# Designing a nanobody against a Pectinatus C40 peptidase

The target was a C40 family peptidase from Pectinatus, possibly a single domain of the protein.

Target sequence: MQYDDLIGIPFKDGGRDKTGLDCWGLAKEIYYRKGIDLPEFNISAMATNRITDALTKNKPLWKKLNKPEEYALVVIKLVCGGWADHVGVCIDNNKFIHAYRRTGVVIDRLPKWQSHIAGFYVPGWLR

Starting nanobody: QVQLVESGGGLVQTGDSLRLSCAASGRTDSIYTMGWFRQAPGKERELVAAIKWSNGRPYYADFAKGRFTISRDNAKNMLYLRMSSLKPEDTAVYYCAALVDGFSFVEADNYDYWGQGTQVTVSS

In silico complex, binder last:
Amino acid sequence: MQYDDLIGIPFKDGGRDKTGLDCWGLAKEIYYRKGIDLPEFNISAMATNRITDALTKNKPLWKKLNKPEEYALVVIKLVCGGWADHVGVCIDNNKFIHAYRRTGVVIDRLPKWQSHIAGFYVPGWLR
Amino acid sequence: QVQLVESGGGLVQTGDSLRLSCAASGRTDSIYTMGWFRQAPGKERELVAAIKWSNGRPYYADFAKGRFTISRDNAKNMLYLRMSSLKPEDTAVYYCAALVDGFSFVEADNYDYWGQGTQVTVSS
Repeated sequence: MQYDDLIGIPFKDGGRDKTGLDCWGLAKEIYYRKGIDLPEFNISAMATNRITDALTKNKPLWKKLNKPEEYALVVIKLVCGGWADHVGVCIDNNKFIHAYRRTGVVIDRLPKWQSHIAGFYVPGWLR
Repeated sequence: QVQLVESGGGLVQTGDSLRLSCAASGRTDSIYTMGWFRQAPGKERELVAAIKWSNGRPYYADFAKGRFTISRDNAKNMLYLRMSSLKPEDTAVYYCAALVDGFSFVEADNYDYWGQGTQVTVSS
């Protein structure tokens, strides 16, 4: 598994290295491995803000997908009916990896989270 | 505006080492990522290595891993590429490039400023 070295890294608010990652820190790491340096977002300071708005209203603009695909961001509402305040990265159409406060970095299943998913997004600036 | 000037190219033998330098001047406070690209005759420019200007985090193309080291000296606005175990296949013009806007640093087309290039020739 290409992300084996990331599994088990503890959750750390604002974390950006292997001693701790938050959800955006994990996404930044995975995308950096692809040669994409995602912008800095302070997800915890955005606890009252919607991640969907950050992705669609600030540059670079993300493109929303109808379905998951490898490397797509999955945006999640941790409280069903609440704001989109969490993000993971899809591994395939059924699984994603995320740095989750309760578990640290784990692989999880998209069907398990279906009622919490706000959307799937890919970089809109790729040609 | 950013100006980039490469130096350090030349003719070397297989197995030799060589250090390329790139002096950056102008609005260098705007630089997000610096990169070394190379272009062999008849081929497109390809990324060799990149470095995030704020924290020095490197990225290497597969062919460069283990042989090449990118580094920076922010105080002097210098970018370096130390190339070791050189092979004839490394023969190319090497370019310094700066990315000031954009997020994909592996694509040459996204880089905003380019140096003139320095020739590296590796004889067998």

The site centred on the target's Gly35–Asp37 loop and the helix before it, which carries Glu29 and Tyr32. Residues are numbered sequentially along each chain, without an antibody numbering scheme. All structures and binding effects were computed by a predictive model rather than measured.

## 1. Ser104Gln

Ser104, in the binder's CDR3, only grazed target Gly35, Ile36 and Trp125. Changing it to glutamine was predicted to diminish binding. The variant had no reliable placement on the target, so its contacts offered no explanation.

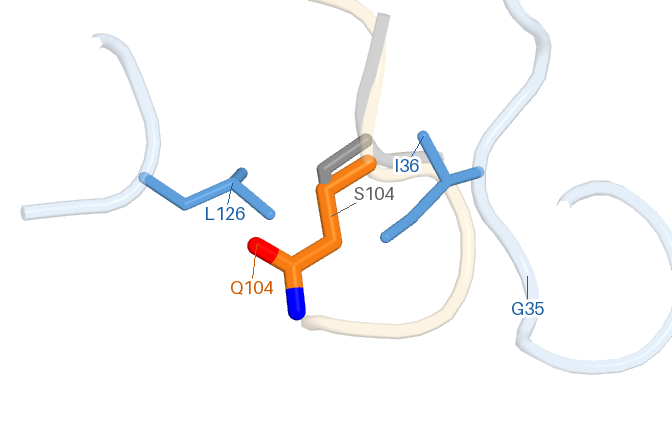
Ser104Gln beside target Gly35, Ile36 and Leu126, with the old side chain gray, the new one orange and target residues blue. Each close-up shows one of several predicted models, with close polar atoms joined by dashes; the text goes by what most predictions agree on, which may be fewer bonds.

## 2. Arg57Trp and Val106Arg

Arg57 in CDR2 formed a salt bridge with target Glu29 and met target Tyr32 through packing and a backbone hydrogen bond. Val106 in CDR3 rested on target Gly35. Predicted affinity decreased sharply with this pair. No dependable pose emerged; losing the salt bridge may have hurt, but either change could have been responsible.

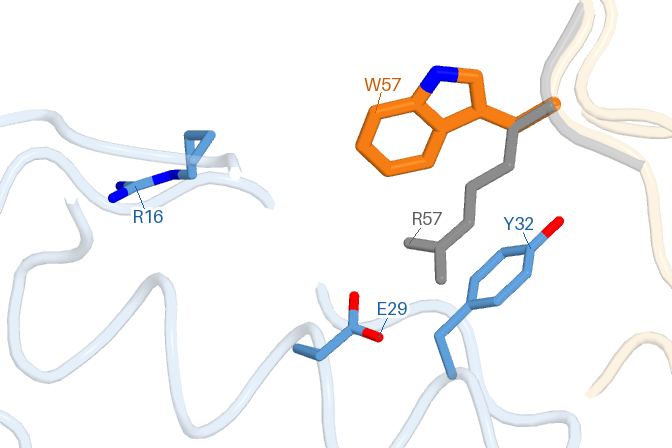
Arg57Trp, overlaid on the earlier pose, with target Arg16, Glu29 and Tyr32.

## 3. Pro58Ser and Ser104Tyr

Pro58 in CDR2 brushed target Tyr32, while Ser104 lay loosely against the target loop and Trp125. This variant was a far poorer predicted binder. Its placement was uncertain, perhaps because serine loosened CDR2 or the rigid tyrosine ring fitted badly.

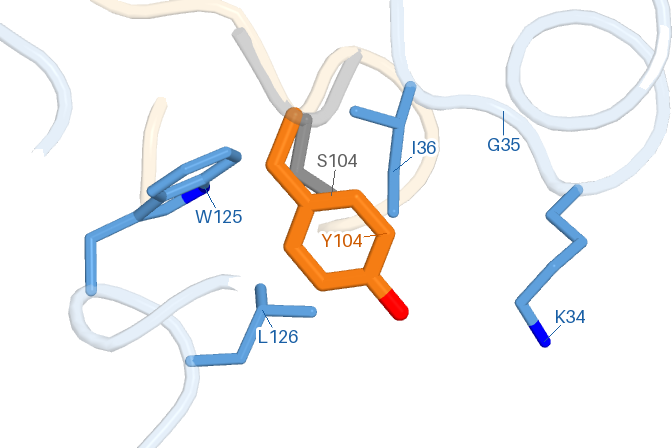
Ser104Tyr among target Lys34, Gly35, Ile36, Trp125 and Leu126.

## 4. Ser104Met

Flexible, nonpolar methionine replaced the same serine beside target Ile36 and Trp125. The change was predicted to be damaging, and the starting sequence remained the working design. No convincing complex formed, suggesting that hydrophobic bulk alone did not suit this position.

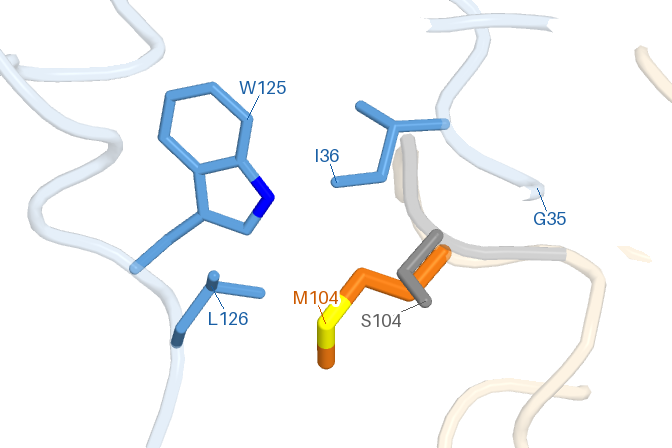
Ser104Met, overlaid on the earlier pose, with target Gly35, Ile36, Trp125 and Leu126.

## 5. Tyr59Trp and Ser104Arg

Tyr59 in CDR2 lay against target Tyr32, and Ser104 still made only glancing contacts. Together, the changes were predicted to boost binding, and both entered the working design.

Trp59 kept the Tyr32 contact and hydrogen-bonded to the backbone of target Arg33. Arg104 leaned on target Trp125, and binder Val106 gained a backbone hydrogen bond with target Gly35. Arginine's flat, charged tip pairs well with aromatic rings, which may have distinguished it from the earlier replacements, although this variant could not separate the two changes.

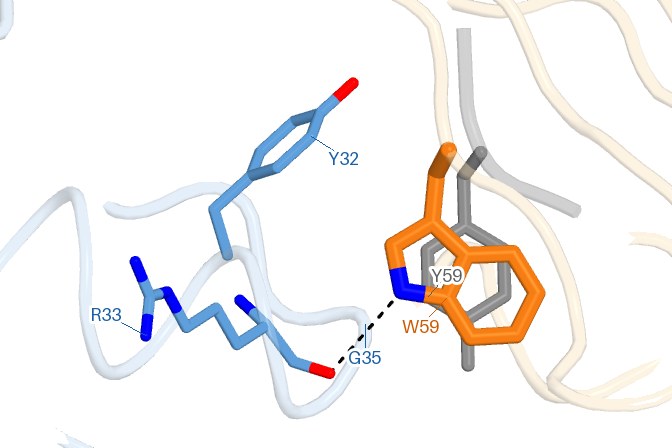
Tyr59Trp with target Tyr32, Arg33 and Gly35.

## 6. Arg57Leu and Phe105Arg

Arg57 supplied the salt bridge to target Glu29. Phe105 in CDR3 covered target Tyr32, Gly35, Ile36 and Asp37, its backbone bonded to that of Gly35. Replacing both was predicted to diminish binding greatly. The nanobody could not be placed reliably, plausibly because a charge pair and a central aromatic ring disappeared together.

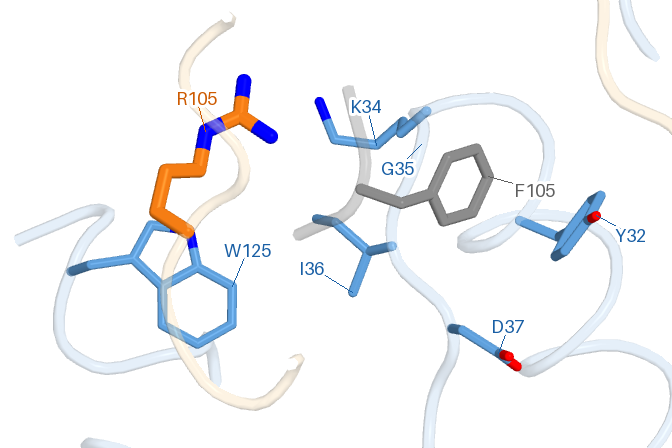
Phe105Arg, overlaid on the earlier pose, with target Tyr32, Lys34 through Asp37, and Trp125.

## 7. Glu107Arg

Glu107 in CDR3 had no consistent contact with the target. Reversing its charge gave a far better predicted binder, which became the working design.

Arg107 had no steady partner in this variant either, but its neighbours gained some. Binder Asp101 and Phe103 made backbone hydrogen bonds with target Arg127, and Arg104 reached target Ile36. The effect was probably indirect, perhaps through a shift in CDR3's shape or charge balance.

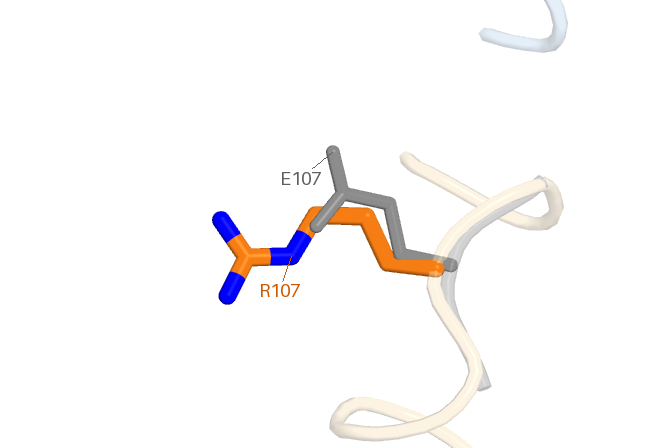
Glu107Arg, with no target residue near enough to draw.

## 8. Trp59His and Gly102Glu

Trp59 touched target Tyr32 and the Arg33 backbone, while Gly102 in CDR3 skimmed target Arg127. The pair was predicted to be severely damaging. With no trustworthy pose, the cause stayed open: histidine offers less surface, and the loop may have needed glycine's backbone freedom.

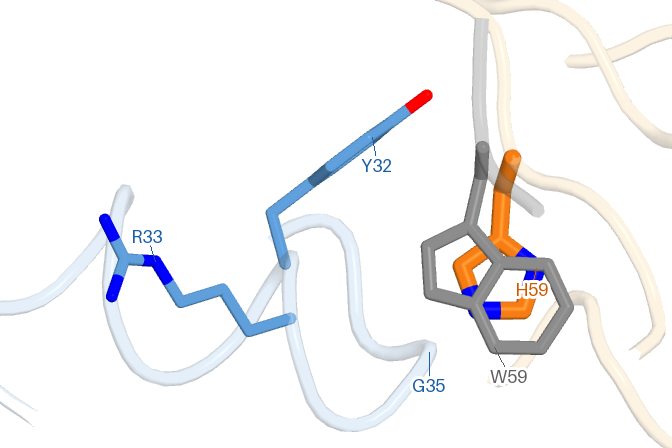
Trp59His with target Tyr32, Arg33 and Gly35.

## 9. Asp112Trp

Asp112 in CDR3 formed a salt bridge with target Arg127. With tryptophan there, predicted affinity decreased. Trp112 found no lasting contact, the bonds from binder Asp101 and Phe103 to Arg127 vanished, and Arg104 left target Ile36. The salt bridge had probably helped hold the target's terminal residue against CDR3.

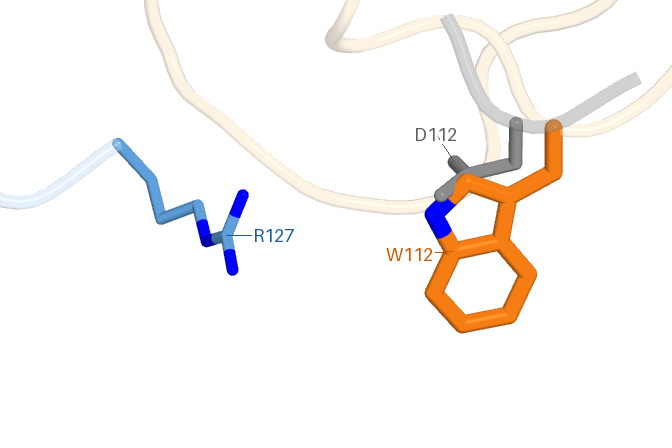
Asp112Trp with target Arg127.

## 10. Asp109Asn

Asp109 in CDR3 made only marginal contact with target Arg127. Its neutral counterpart was predicted to be advantageous and was carried forward. Asn109 touched Arg127 just as lightly, so contacts did not explain the gain. As at position 107, removing negative charge may have helped.

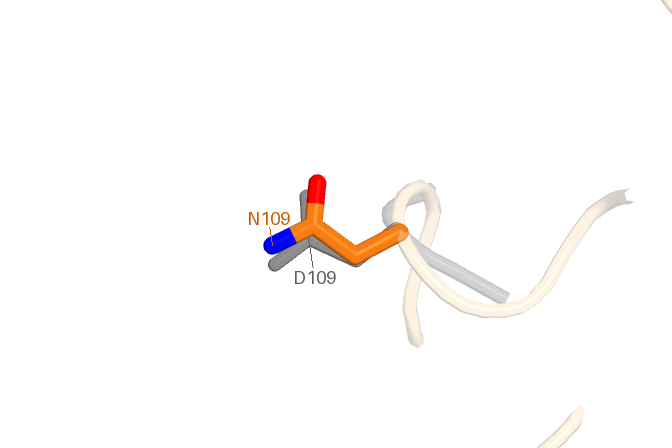
Asp109Asn, with no target residue close enough to show.

## 11. Tyr32Lys and Phe103Tyr

The binder's own Tyr32, in CDR1, lay against target Asp37 and hydrogen-bonded to it. Phe103 contacted target Pro39, Pro60, Trp125 and Arg127, and paired its backbone with those of Asp37 and Arg127. Predicted affinity increased, and the working design took both changes.

Lys32 made no regular contact, while Tyr103 preserved the phenylalanine's interactions. Binder Arg104 gained a hydrogen bond to the backbone of target Leu126, and binder Lys52 approached the like-charged target Lys28. The CDR1 contact was apparently dispensable, but neither change could be credited alone.

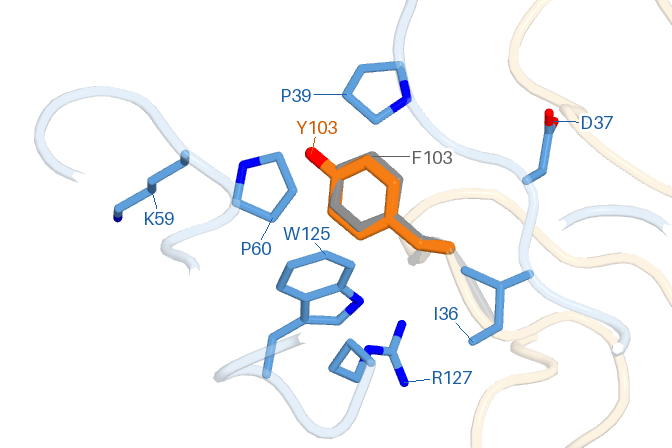
Phe103Tyr among target residues including Asp37, Pro39, Pro60, Trp125 and Arg127.

## 12. Asp101Thr

Asp101 in CDR3 made a backbone hydrogen bond with target Arg127. Threonine produced a much poorer predicted binder, with no well-defined pose. A backbone bond need not depend on the side chain, so aspartate's charge or its influence on loop shape may have mattered.

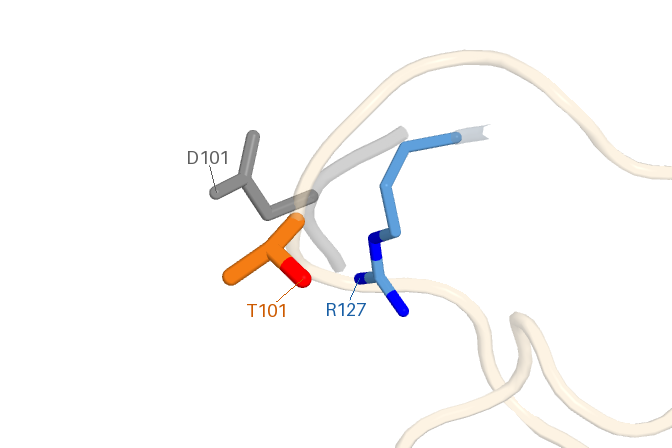
Asp101Thr, overlaid on the earlier pose, with target Arg127.

## 13. Lys52Ile and Tyr103Leu

Lys52 in CDR2 formed a salt bridge with target Asp37 while sitting near target Lys28. Tyr103 rested against target Pro39, Pro60, Trp125 and Arg127. These changes were predicted to diminish binding.

Ile52 touched target Tyr32 instead of Asp37. Leu103 kept both backbone bonds but traded packing against Arg127 for target Asp37 and Lys59. Binder Arg104 lost its bonds to target Trp125 and Leu126. New links from binder Pro58 to target Tyr32 and binder Asp101 to target Lys59 apparently did not compensate.

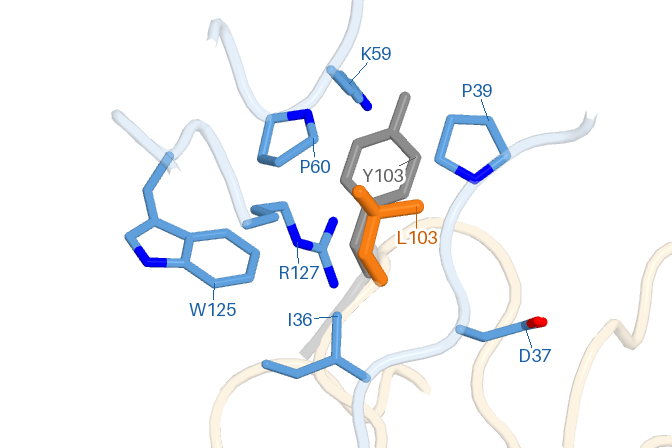
Tyr103Leu among target residues including Asp37, Pro39, Lys59, Pro60, Trp125 and Arg127.

## 14. Tyr103Asn

Here Tyr103 alone was changed, removing the ring that met target Pro39, Pro60, Trp125 and Arg127. The result was a poorer predicted binder. Asn103 retained both backbone bonds and added a hydrogen bond to the target Asp37 backbone, but the packing disappeared. Binder Arg104 and Arg107 also lost bonds to target Trp125 and Leu126, respectively. A small polar group seemingly could not replace a broad ring.

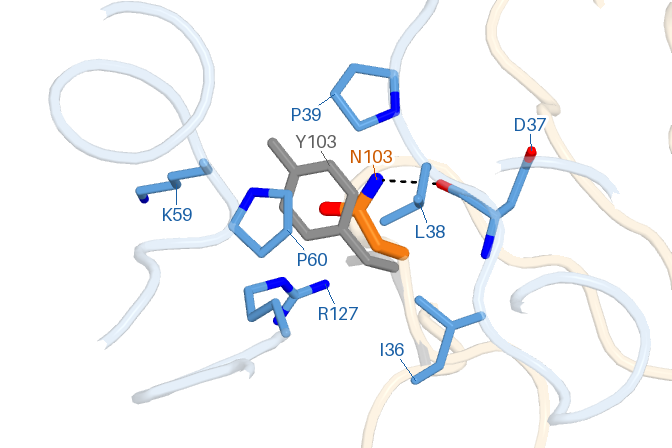
Tyr103Asn among target residues including Asp37, Pro39, Pro60 and Arg127.

## 15. Trp59Tyr

Trp59 lay on target Tyr32 and hydrogen-bonded to the backbones of Tyr32 and Arg33. Restoring tyrosine was predicted to be tolerated, with binding about unchanged, and the working design kept tryptophan.

Tyr59 contacted target Tyr32, Arg33 and Gly35. Binder Arg57 came near the like-charged Arg33, and Val106 lost its bond to target Gly35. Either ring seemed adequate, suggesting that Ser104Arg drove the gain in variant 5, although the surrounding sequence had since changed.

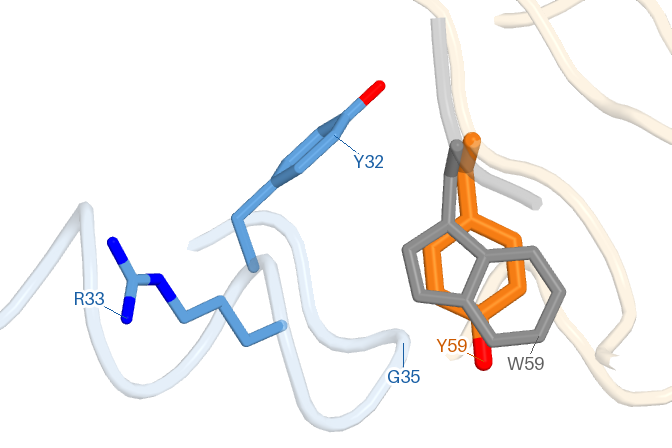
Trp59Tyr with target Tyr32, Arg33 and Gly35.

## What this target wants from a binder

The best design was variant 11, a far better predicted binder than the start, with a confidently modelled interface. It carried Tyr32Lys, Tyr59Trp, Phe103Tyr, Ser104Arg, Glu107Arg and Asp109Asn.

Final sequence: QVQLVESGGGLVQTGDSLRLSCAASGRTDSIKTMGWFRQAPGKERELVAAIKWSNGRPWYADFAKGRFTISRDNAKNMLYLRMSSLKPEDTAVYYCAALVDGYRFVRANNYDYWGQGTQVTVSS

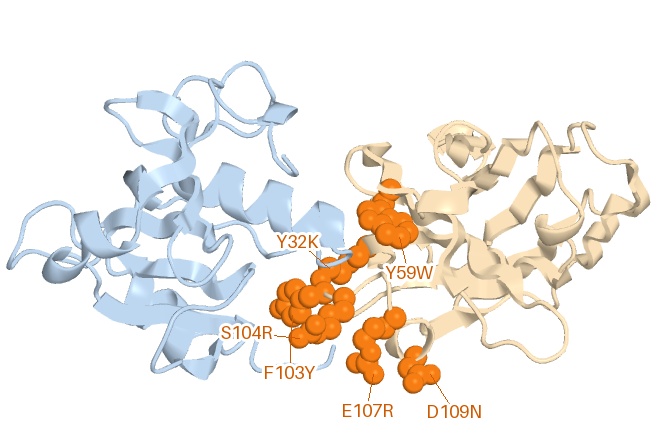
The final complex, with the target pale blue, the binder pale orange and side chains that differ from the start as orange spheres.

The predictions favored an interface carried by binder residues 103–106, bonded backbone to backbone with target Gly35, Asp37 and Arg127. They preferred an aromatic ring at 103 and arginine at 104, with aspartates kept at 101 and 112 near target Arg127. At 107 and 109, arginine and asparagine scored above the acidic originals. In CDR2, either tryptophan or tyrosine at 59 suited target Tyr32.

The predictions disfavored glutamine or methionine at 104, asparagine at 103, threonine at 101 and tryptophan at 112. They also supported keeping binder Lys52 and Arg57 for their salt bridges, along with Gly102, Phe105 and Val106, although that evidence came only from paired changes.